Nanobody variants against quinol monooxygenase YgiN

The target is quinol monooxygenase YgiN from Bacillaceae: MNQNVHIFMEYKVKSGKEQLYEQTMVDIAEAMSEYGVINFRWYQAADQPNLYVELFEIPALSHYHTLKEERGSKNHPVFRKLDETIEGGLEKIHCWAFYEKTSELGY

The starting nanobody, numbered sequentially along its chain: EVQLVESGGGLVKPGGSLRLSCAASGFTIDDLPTAWFRQAPGKEREFVSAISKKGRTFYADSVKGRFTISRDNAKNSLYLQMNSLRAEDTAVYYCAAESFRGVYLNYDYWGQGTLVTVSS

The two are predicted to dock like this:
Amino acid sequence: MNQNVHIFMEYKVKSGKEQLYEQTMVDIAEAMSEYGVINFRWYQAADQPNLYVELFEIPALSHYHTLKEERGSKNHPVFRKLDETIEGGLEKIHCWAFYEKTSELGY
Amino acid sequence: EVQLVESGGGLVKPGGSLRLSCAASGFTIDDLPTAWFRQAPGKEREFVSAISKKGRTFYADSVKGRFTISRDNAKNSLYLQMNSLRAEDTAVYYCAAESFRGVYLNYDYWGQGTLVTVSS
Repeated sequence: MNQNVHIFMEYKVKSGKEQLYEQTMVDIAEAMSEYGVINFRWYQAADQPNLYVELFEIPALSHYHTLKEERGSKNHPVFRKLDETIEGGLEKIHCWAFYEKTSELGY
Repeated sequence: EVQLVESGGGLVKPGGSLRLSCAASGFTIDDLPTAWFRQAPGKEREFVSAISKKGRTFYADSVKGRFTISRDNAKNSLYLQMNSLRAEDTAVYYCAAESFRGVYLNYDYWGQGTLVTVSS
């Protein structure tokens, strides 16, 4: 099996910081390419103000653990820029890692 | 205009080796993340290996330890060294480069592919 890992990152952006957050995300996405991130998708919730979700893939679970640590670090020169835009700071980025389920049950 | 041209595919016996090349034009090979993907008949295109702008390498589990991605800035080229080849490695191999469009990290630049057949 050689599935990429599918990653959710979910958080709320501070009211009044949406423009700064969105501008910063250009830099964040570029920096994530150094961790093997592909197929990045970025969403704002349709029915909850200021809730955002990042969805992307990464080749291995170990790379995800490294990325998760870096995304929560105030020491990373790029990822730290989100700290001031996220309600509760980087530690309030909620992360989940999944393998996609498909069914080949012969139906 | 970004262009990627693969070469080096062919017929090889199980256990053999091949080296794929991808000549890039329209960008410097280390200015964008680049990757190899493959597509076997009747299957979806799948990730094989990638190299980041700074040179970090990534591999699908199925090829780790057997395949090696590299690049040569002087020749503006990406390579895939494939060792210990197996029948399941039979596929069209594609060279790809990411493009940055806002916050999307997508492989938008693709070569035409080179066929690798592993058969007795």

All structures and binding outcomes here are computed predictions rather than measurements.

1. The first variant changes lysine 54 to tyrosine in CDR2 and phenylalanine 100 to tyrosine in CDR3. Lys54 makes a backbone hydrogen bond to target Glu34, and Phe100 rests against target Glu30. With these edits, the predicted complex seems more loosely bound than the starting one. The binder cannot be placed reliably, so the cause is unclear.

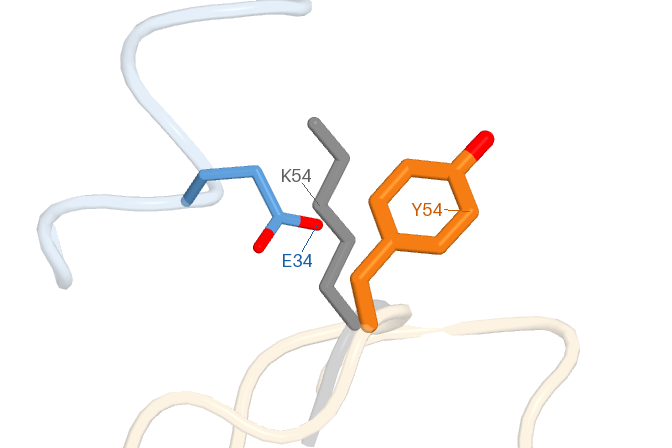
Lysine 54 to tyrosine near target Glu34, with the old side chain gray, the new one orange and target residues blue. Each close-up shows one of several predicted models, with close polar atoms joined by dashes; some don't hold up in repeat predictions, and the text doesn't count them.

2. Again from the start, we change lysine 53 to isoleucine in CDR2 and glutamate 98 to arginine in CDR3. Lys53 forms a salt bridge with target Glu30 and a backbone hydrogen bond to Glu34, while Glu98 grazes target Ser33, Val37 and Ile38. Predicted binding suffers. No dependable pose emerges, though isoleucine cannot form the salt bridge, which may contribute.

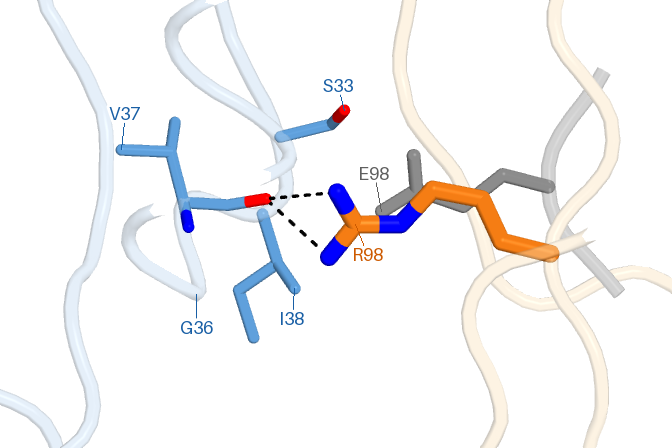
Glutamate 98 to arginine, with target Ser33, Gly36, Val37 and Ile38.

3. This variant changes lysine 53 to tyrosine, replacing the partner of target Glu30, and glycine 102 to phenylalanine, at a CDR3 position without a consistent contact. Relative to the start, the edits make the modelled interaction weaker. The pose is uncertain, and either lost charge or added bulk could be responsible.

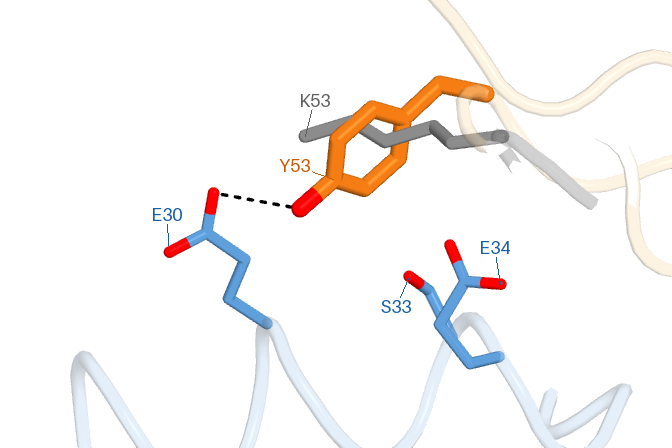
Lysine 53 to tyrosine, with target Glu30, Ser33 and Glu34.

4. In CDR2, we change phenylalanine 58 to leucine and tyrosine 59 to tryptophan. Phe58 lies across target Tyr35, Gly36, Pro59 and His63, while binder Tyr59 only brushes that proline. This variant is predicted to bind better and becomes the best design so far. Leu58 keeps Tyr35 and His63, and Trp59 meets His63 with both packing and a backbone hydrogen bond. That may offset leucine's smaller footprint, but the two effects are not separated.

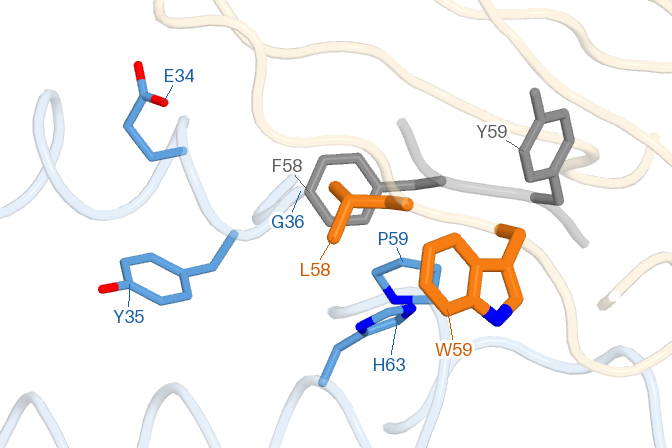
Phenylalanine 58 to leucine and tyrosine 59 to tryptophan, with target Tyr35, Gly36, Pro59 and His63.

5. Next is leucine 105 to phenylalanine in CDR3. Leu105 nestles against target Ala29, Ser33 and Val37, and its backbone hydrogen-bonds to that of Asn39. Computed binding is far weaker than that of the best design so far. There is no trustworthy pose to inspect, but a rigid ring may not fit where leucine does.

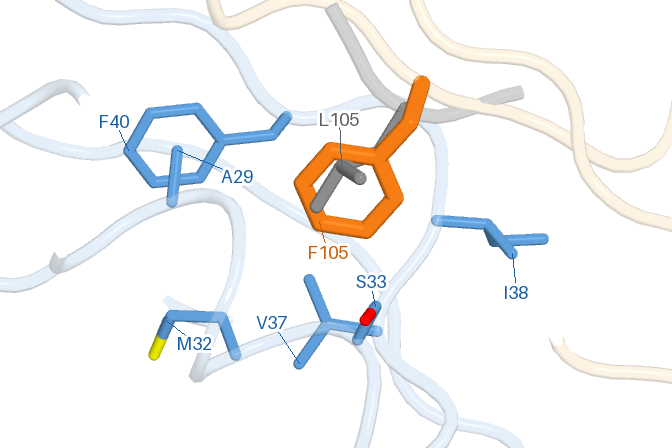
Leucine 105 to phenylalanine, with target Ala29, Met32, Ser33, Val37 and Phe40.

6. We change phenylalanine 100 to glutamine, replacing a ring that has no stable target contact in the best design so far. The binder appears to hold the target more tightly in the model, and the edit is kept. Gln100 hydrogen-bonds to the backbone of target Val26 and leans on Glu30, although binder Val103 loses contact with target Ala29. The amide probably helps by offering this helix a polar partner that phenylalanine cannot.

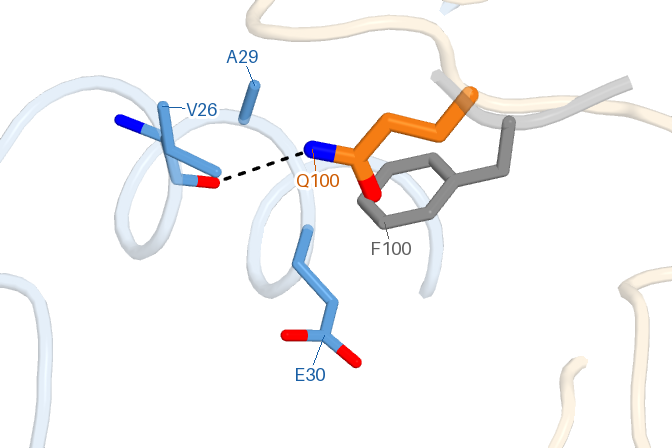
Phenylalanine 100 to glutamine, with target Val26, Ala29 and Glu30.

7. This variant returns leucine 58 to phenylalanine and changes tyrosine 104 to asparagine in CDR3. Leu58 contacts target Tyr35 and His63, while Tyr104 skims target Phe40, Arg41 and Trp42. The predicted complex seems much more tightly bound, and both edits carry forward. Phe58 covers target Glu34, Tyr35, Gly36 and His63, whereas Asn104 remains peripheral. Elsewhere, binder Phe47 gains target Ile38 and Lys53 regains its backbone bond to Glu34, while Leu105 loses target Val37. The ring's broader coverage is a plausible reason, but Asn104 may contribute too.

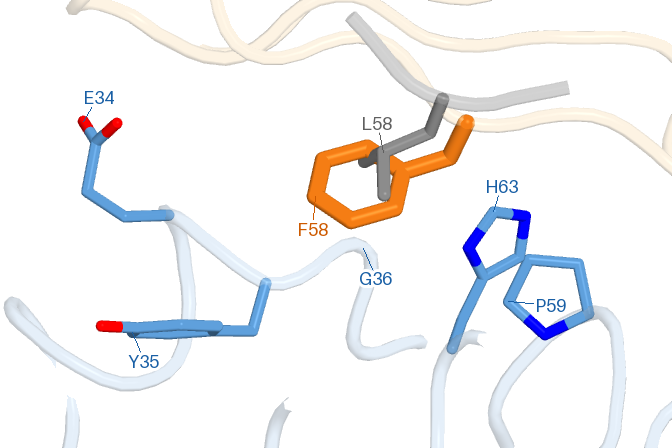
Leucine 58 to phenylalanine, with target Glu34, Tyr35, Gly36 and His63.

8. Here the only edit is lysine 53 to asparagine, at the residue that links target Glu30 and Glu34. Predicted binding suffers badly. Asn53 retains just a glancing contact with Glu34. Lysine's reach and positive charge probably suit this acidic helix face in a way a short, neutral amide does not.

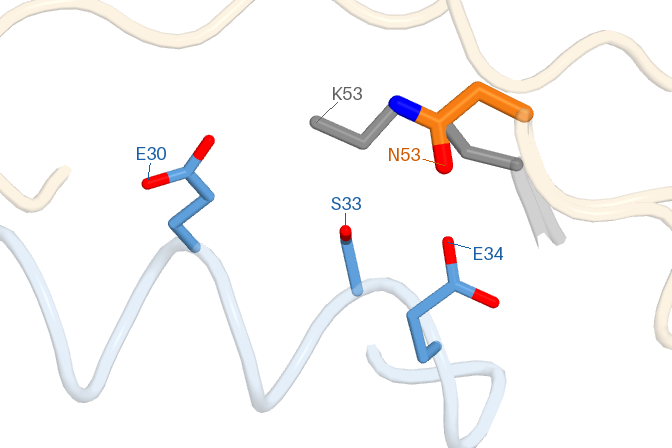
Lysine 53 to asparagine, with target Glu30, Ser33 and Glu34.

9. We change phenylalanine 58 to asparagine, replacing the ring over target Glu34, Tyr35, Gly36 and His63. Relative to the best design so far, this makes the modelled interaction far weaker. Asn58 reaches only Tyr35 and Gly36. Binder Lys53 loses its backbone bond to Glu34, though framework Glu46 picks up target Asn2. This patch seems to prefer a broad, nonpolar side chain.

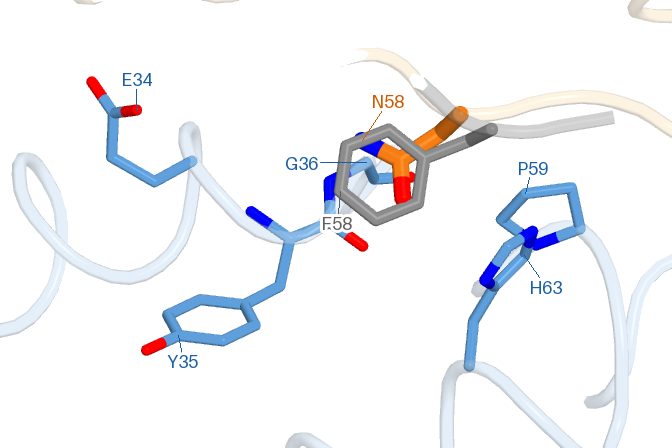
Phenylalanine 58 to asparagine, with target Glu34, Tyr35, Gly36 and His63.

10. The edits are serine 52 to asparagine in CDR2 and asparagine 106 to aspartate in CDR3. Ser52 hydrogen-bonds to target Glu34, and Asn106 to target Arg41. This variant is expected to bind much worse. Asn52 bonds to the backbone of Glu34, and salt bridges form from Asp106 to Arg41 and from binder Lys54 to Glu34. However, binder Lys53 and Lys54 both lose their backbone bonds to Glu34, suggesting that the loop's fit matters more than extra charge pairs.

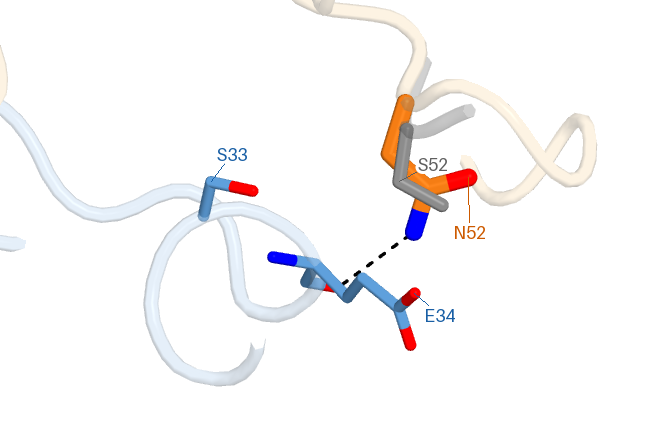
Serine 52 to asparagine, with target Ser33 and Glu34.

11. Now we change serine 52 to lysine and lysine 53 to tyrosine. Both original residues hold target Glu34, and Lys53 also pairs with Glu30. Computed binding is far weaker than that of the best design so far. The binder's placement is unresolved, but a lysine one position earlier apparently cannot stand in for Lys53 in this combination.

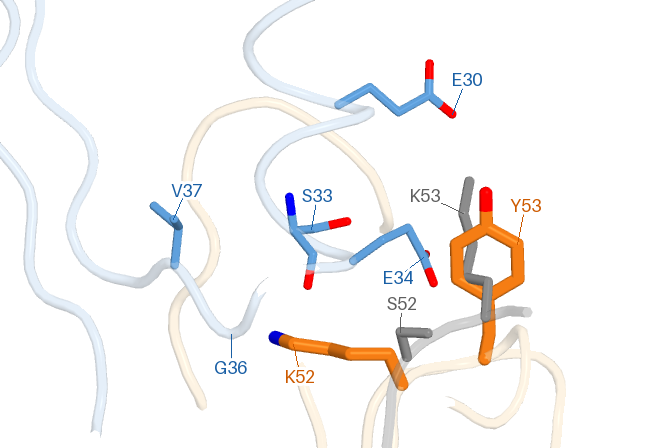
Serine 52 to lysine and lysine 53 to tyrosine, with target Glu30, Ser33, Glu34, Gly36 and Val37.

12. This variant changes arginine 56 to leucine in CDR2 and valine 103 to tyrosine in CDR3. Arg56 lies against target Tyr35, and Val103 sits among target Met25, Val26, Phe40 and Trp42. The modelled binder appears to bind far less tightly. Leu56 keeps Tyr35, but Tyr103 contacts only target Ala29, the pose shifts, and binder Lys53 loses both its bonds. Tyrosine may be too large for valine's hydrophobic site, though neither edit is tested alone.

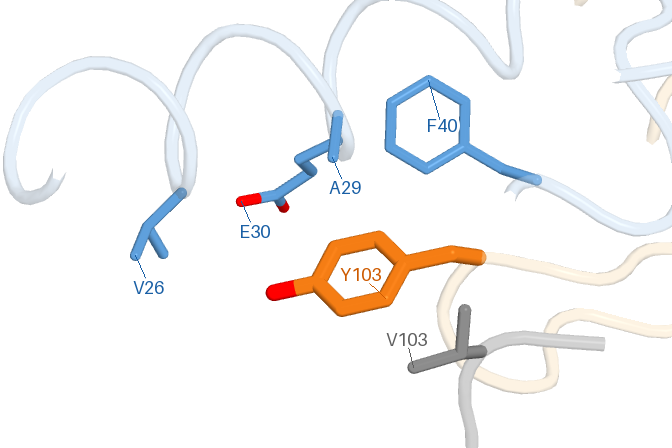
Valine 103 to tyrosine, with the old binder laid onto the new pose and target Val26, Ala29, Glu30 and Phe40.

13. Next comes glycine 102 to leucine, where the glycine makes only faint contact with target Val26. The predicted complex seems much more loosely bound. Leu102 finds no lasting partner. Binder Asn104 gains backbone bonds to target Asn39 and Phe40, but Gln100 loses target Val26 and Glu30, and Phe47 loses target Ile38. Glycine probably permits a loop shape that larger residues disturb.

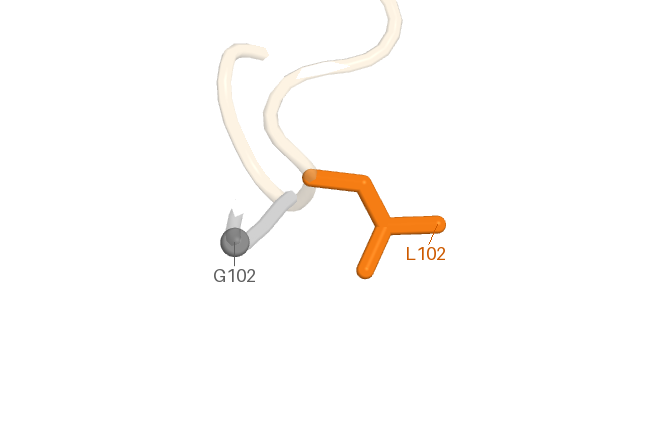
Glycine 102 to leucine, with the old binder laid onto the new pose and no target residue close enough to draw.

14. We change lysine 53 to alanine and phenylalanine 58 to methionine, replacing the partner of target Glu30 and the ring spanning target Glu34, Tyr35, Gly36 and His63. Predicted binding falls sharply. Ala53 hardly reaches Glu34, while Met58 keeps all the ring's partners except Glu34. Binder Leu105 and Asn106 also lose hydrogen bonds to target Phe40 and Arg41. The missing salt bridge is a likely factor, although methionine may share the blame.

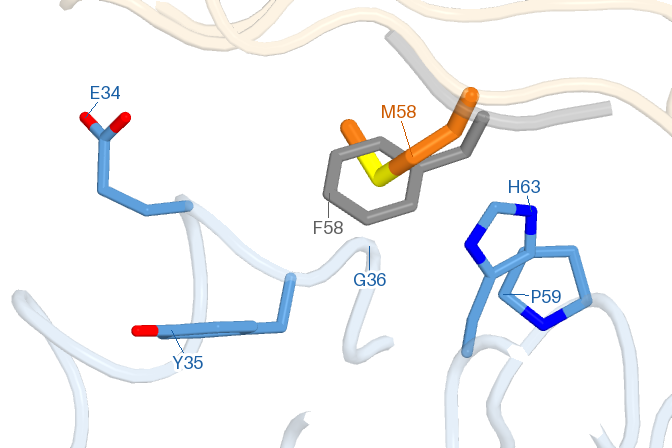
Phenylalanine 58 to methionine, with target Glu34, Tyr35, Gly36 and His63.

15. The edits are lysine 53 to histidine and valine 103 to isoleucine. Lys53 holds target Glu30 and Glu34, and Val103 contacts target Met25, Val26, Phe40 and Trp42. Relative to the best design so far, the pair makes the computed interaction much weaker. His53 merely brushes Glu34, Ile103 trades Met25 for target Ala29, and binder Gln100 loses Val26 and Glu30. Histidine, shorter and mostly neutral, is probably a poor substitute for lysine, and isoleucine's extra carbon may displace CDR3.

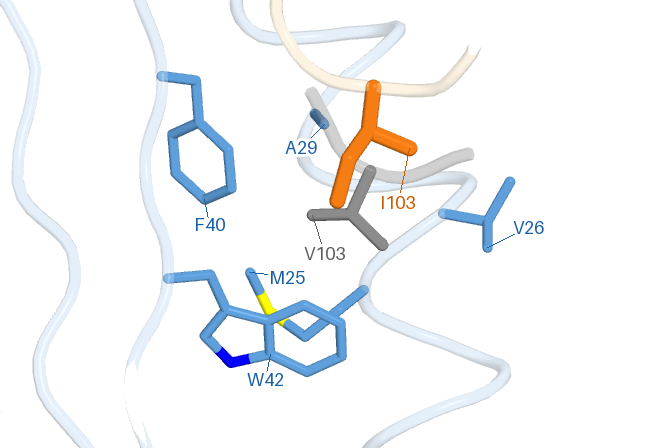
Valine 103 to isoleucine, with target Met25, Val26, Ala29, Phe40 and Trp42.

16. We change tryptophan 59 to arginine, where Trp59 rests on target His63 and makes a backbone hydrogen bond to it. This variant is predicted to bind about equally well, and Trp59 stays. Arg59 only skirts target Pro59, Ala60 and His63. The contacts do not explain the tie, which suggests that tryptophan's hold on His63 is dispensable.

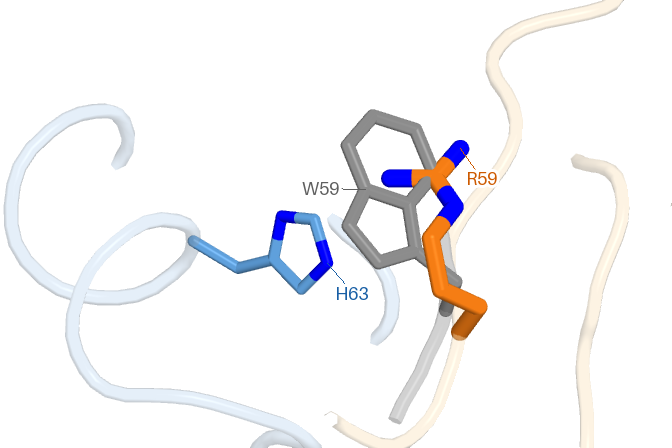
Tryptophan 59 to arginine, with target His63.

The best design overall is variant 7, predicted to bind far better than the start. Its net edits are tyrosine 59 to tryptophan, phenylalanine 100 to glutamine and tyrosine 104 to asparagine, and its interface is modelled with confidence.

Its sequence is: EVQLVESGGGLVKPGGSLRLSCAASGFTIDDLPTAWFRQAPGKEREFVSAISKKGRTFWADSVKGRFTISRDNAKNSLYLQMNSLRAEDTAVYYCAAESQRGVNLNYDYWGQGTLVTVSS

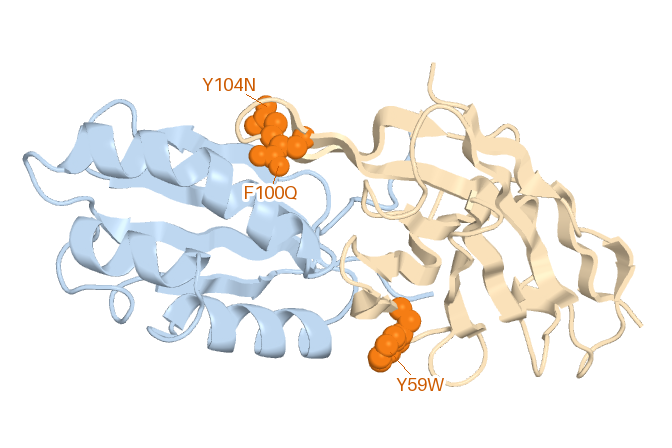
The final complex, with the target pale blue, the binder pale orange and side chains that differ from the start as orange spheres.

Against the target's acidic Glu30 and Glu34, the predictions favor a CDR2 with small, polar Ser52, long, positive Lys53, and backbone hydrogen bonds from positions 53 and 54. Every variant that replaces Lys53 is predicted to bind worse. At binder position 58 they favor phenylalanine, spread over target Tyr35, Gly36 and His63, while position 59 accepts tryptophan or arginine.

In CDR3, they favor polar Gln100 beside the backbone of target Val26, flexible Gly102, and compact, hydrophobic Val103 among target Met25, Val26, Phe40 and Trp42. Leu105 fits against the target helix while its backbone pairs with target Asn39 and Phe40, and Asn106 bonds to target Arg41. The predictions argue against extra bulk at binder positions 102 and 105, and probably at 52 and 103, and against trading the backbone bonds to target Glu34 for additional salt bridges.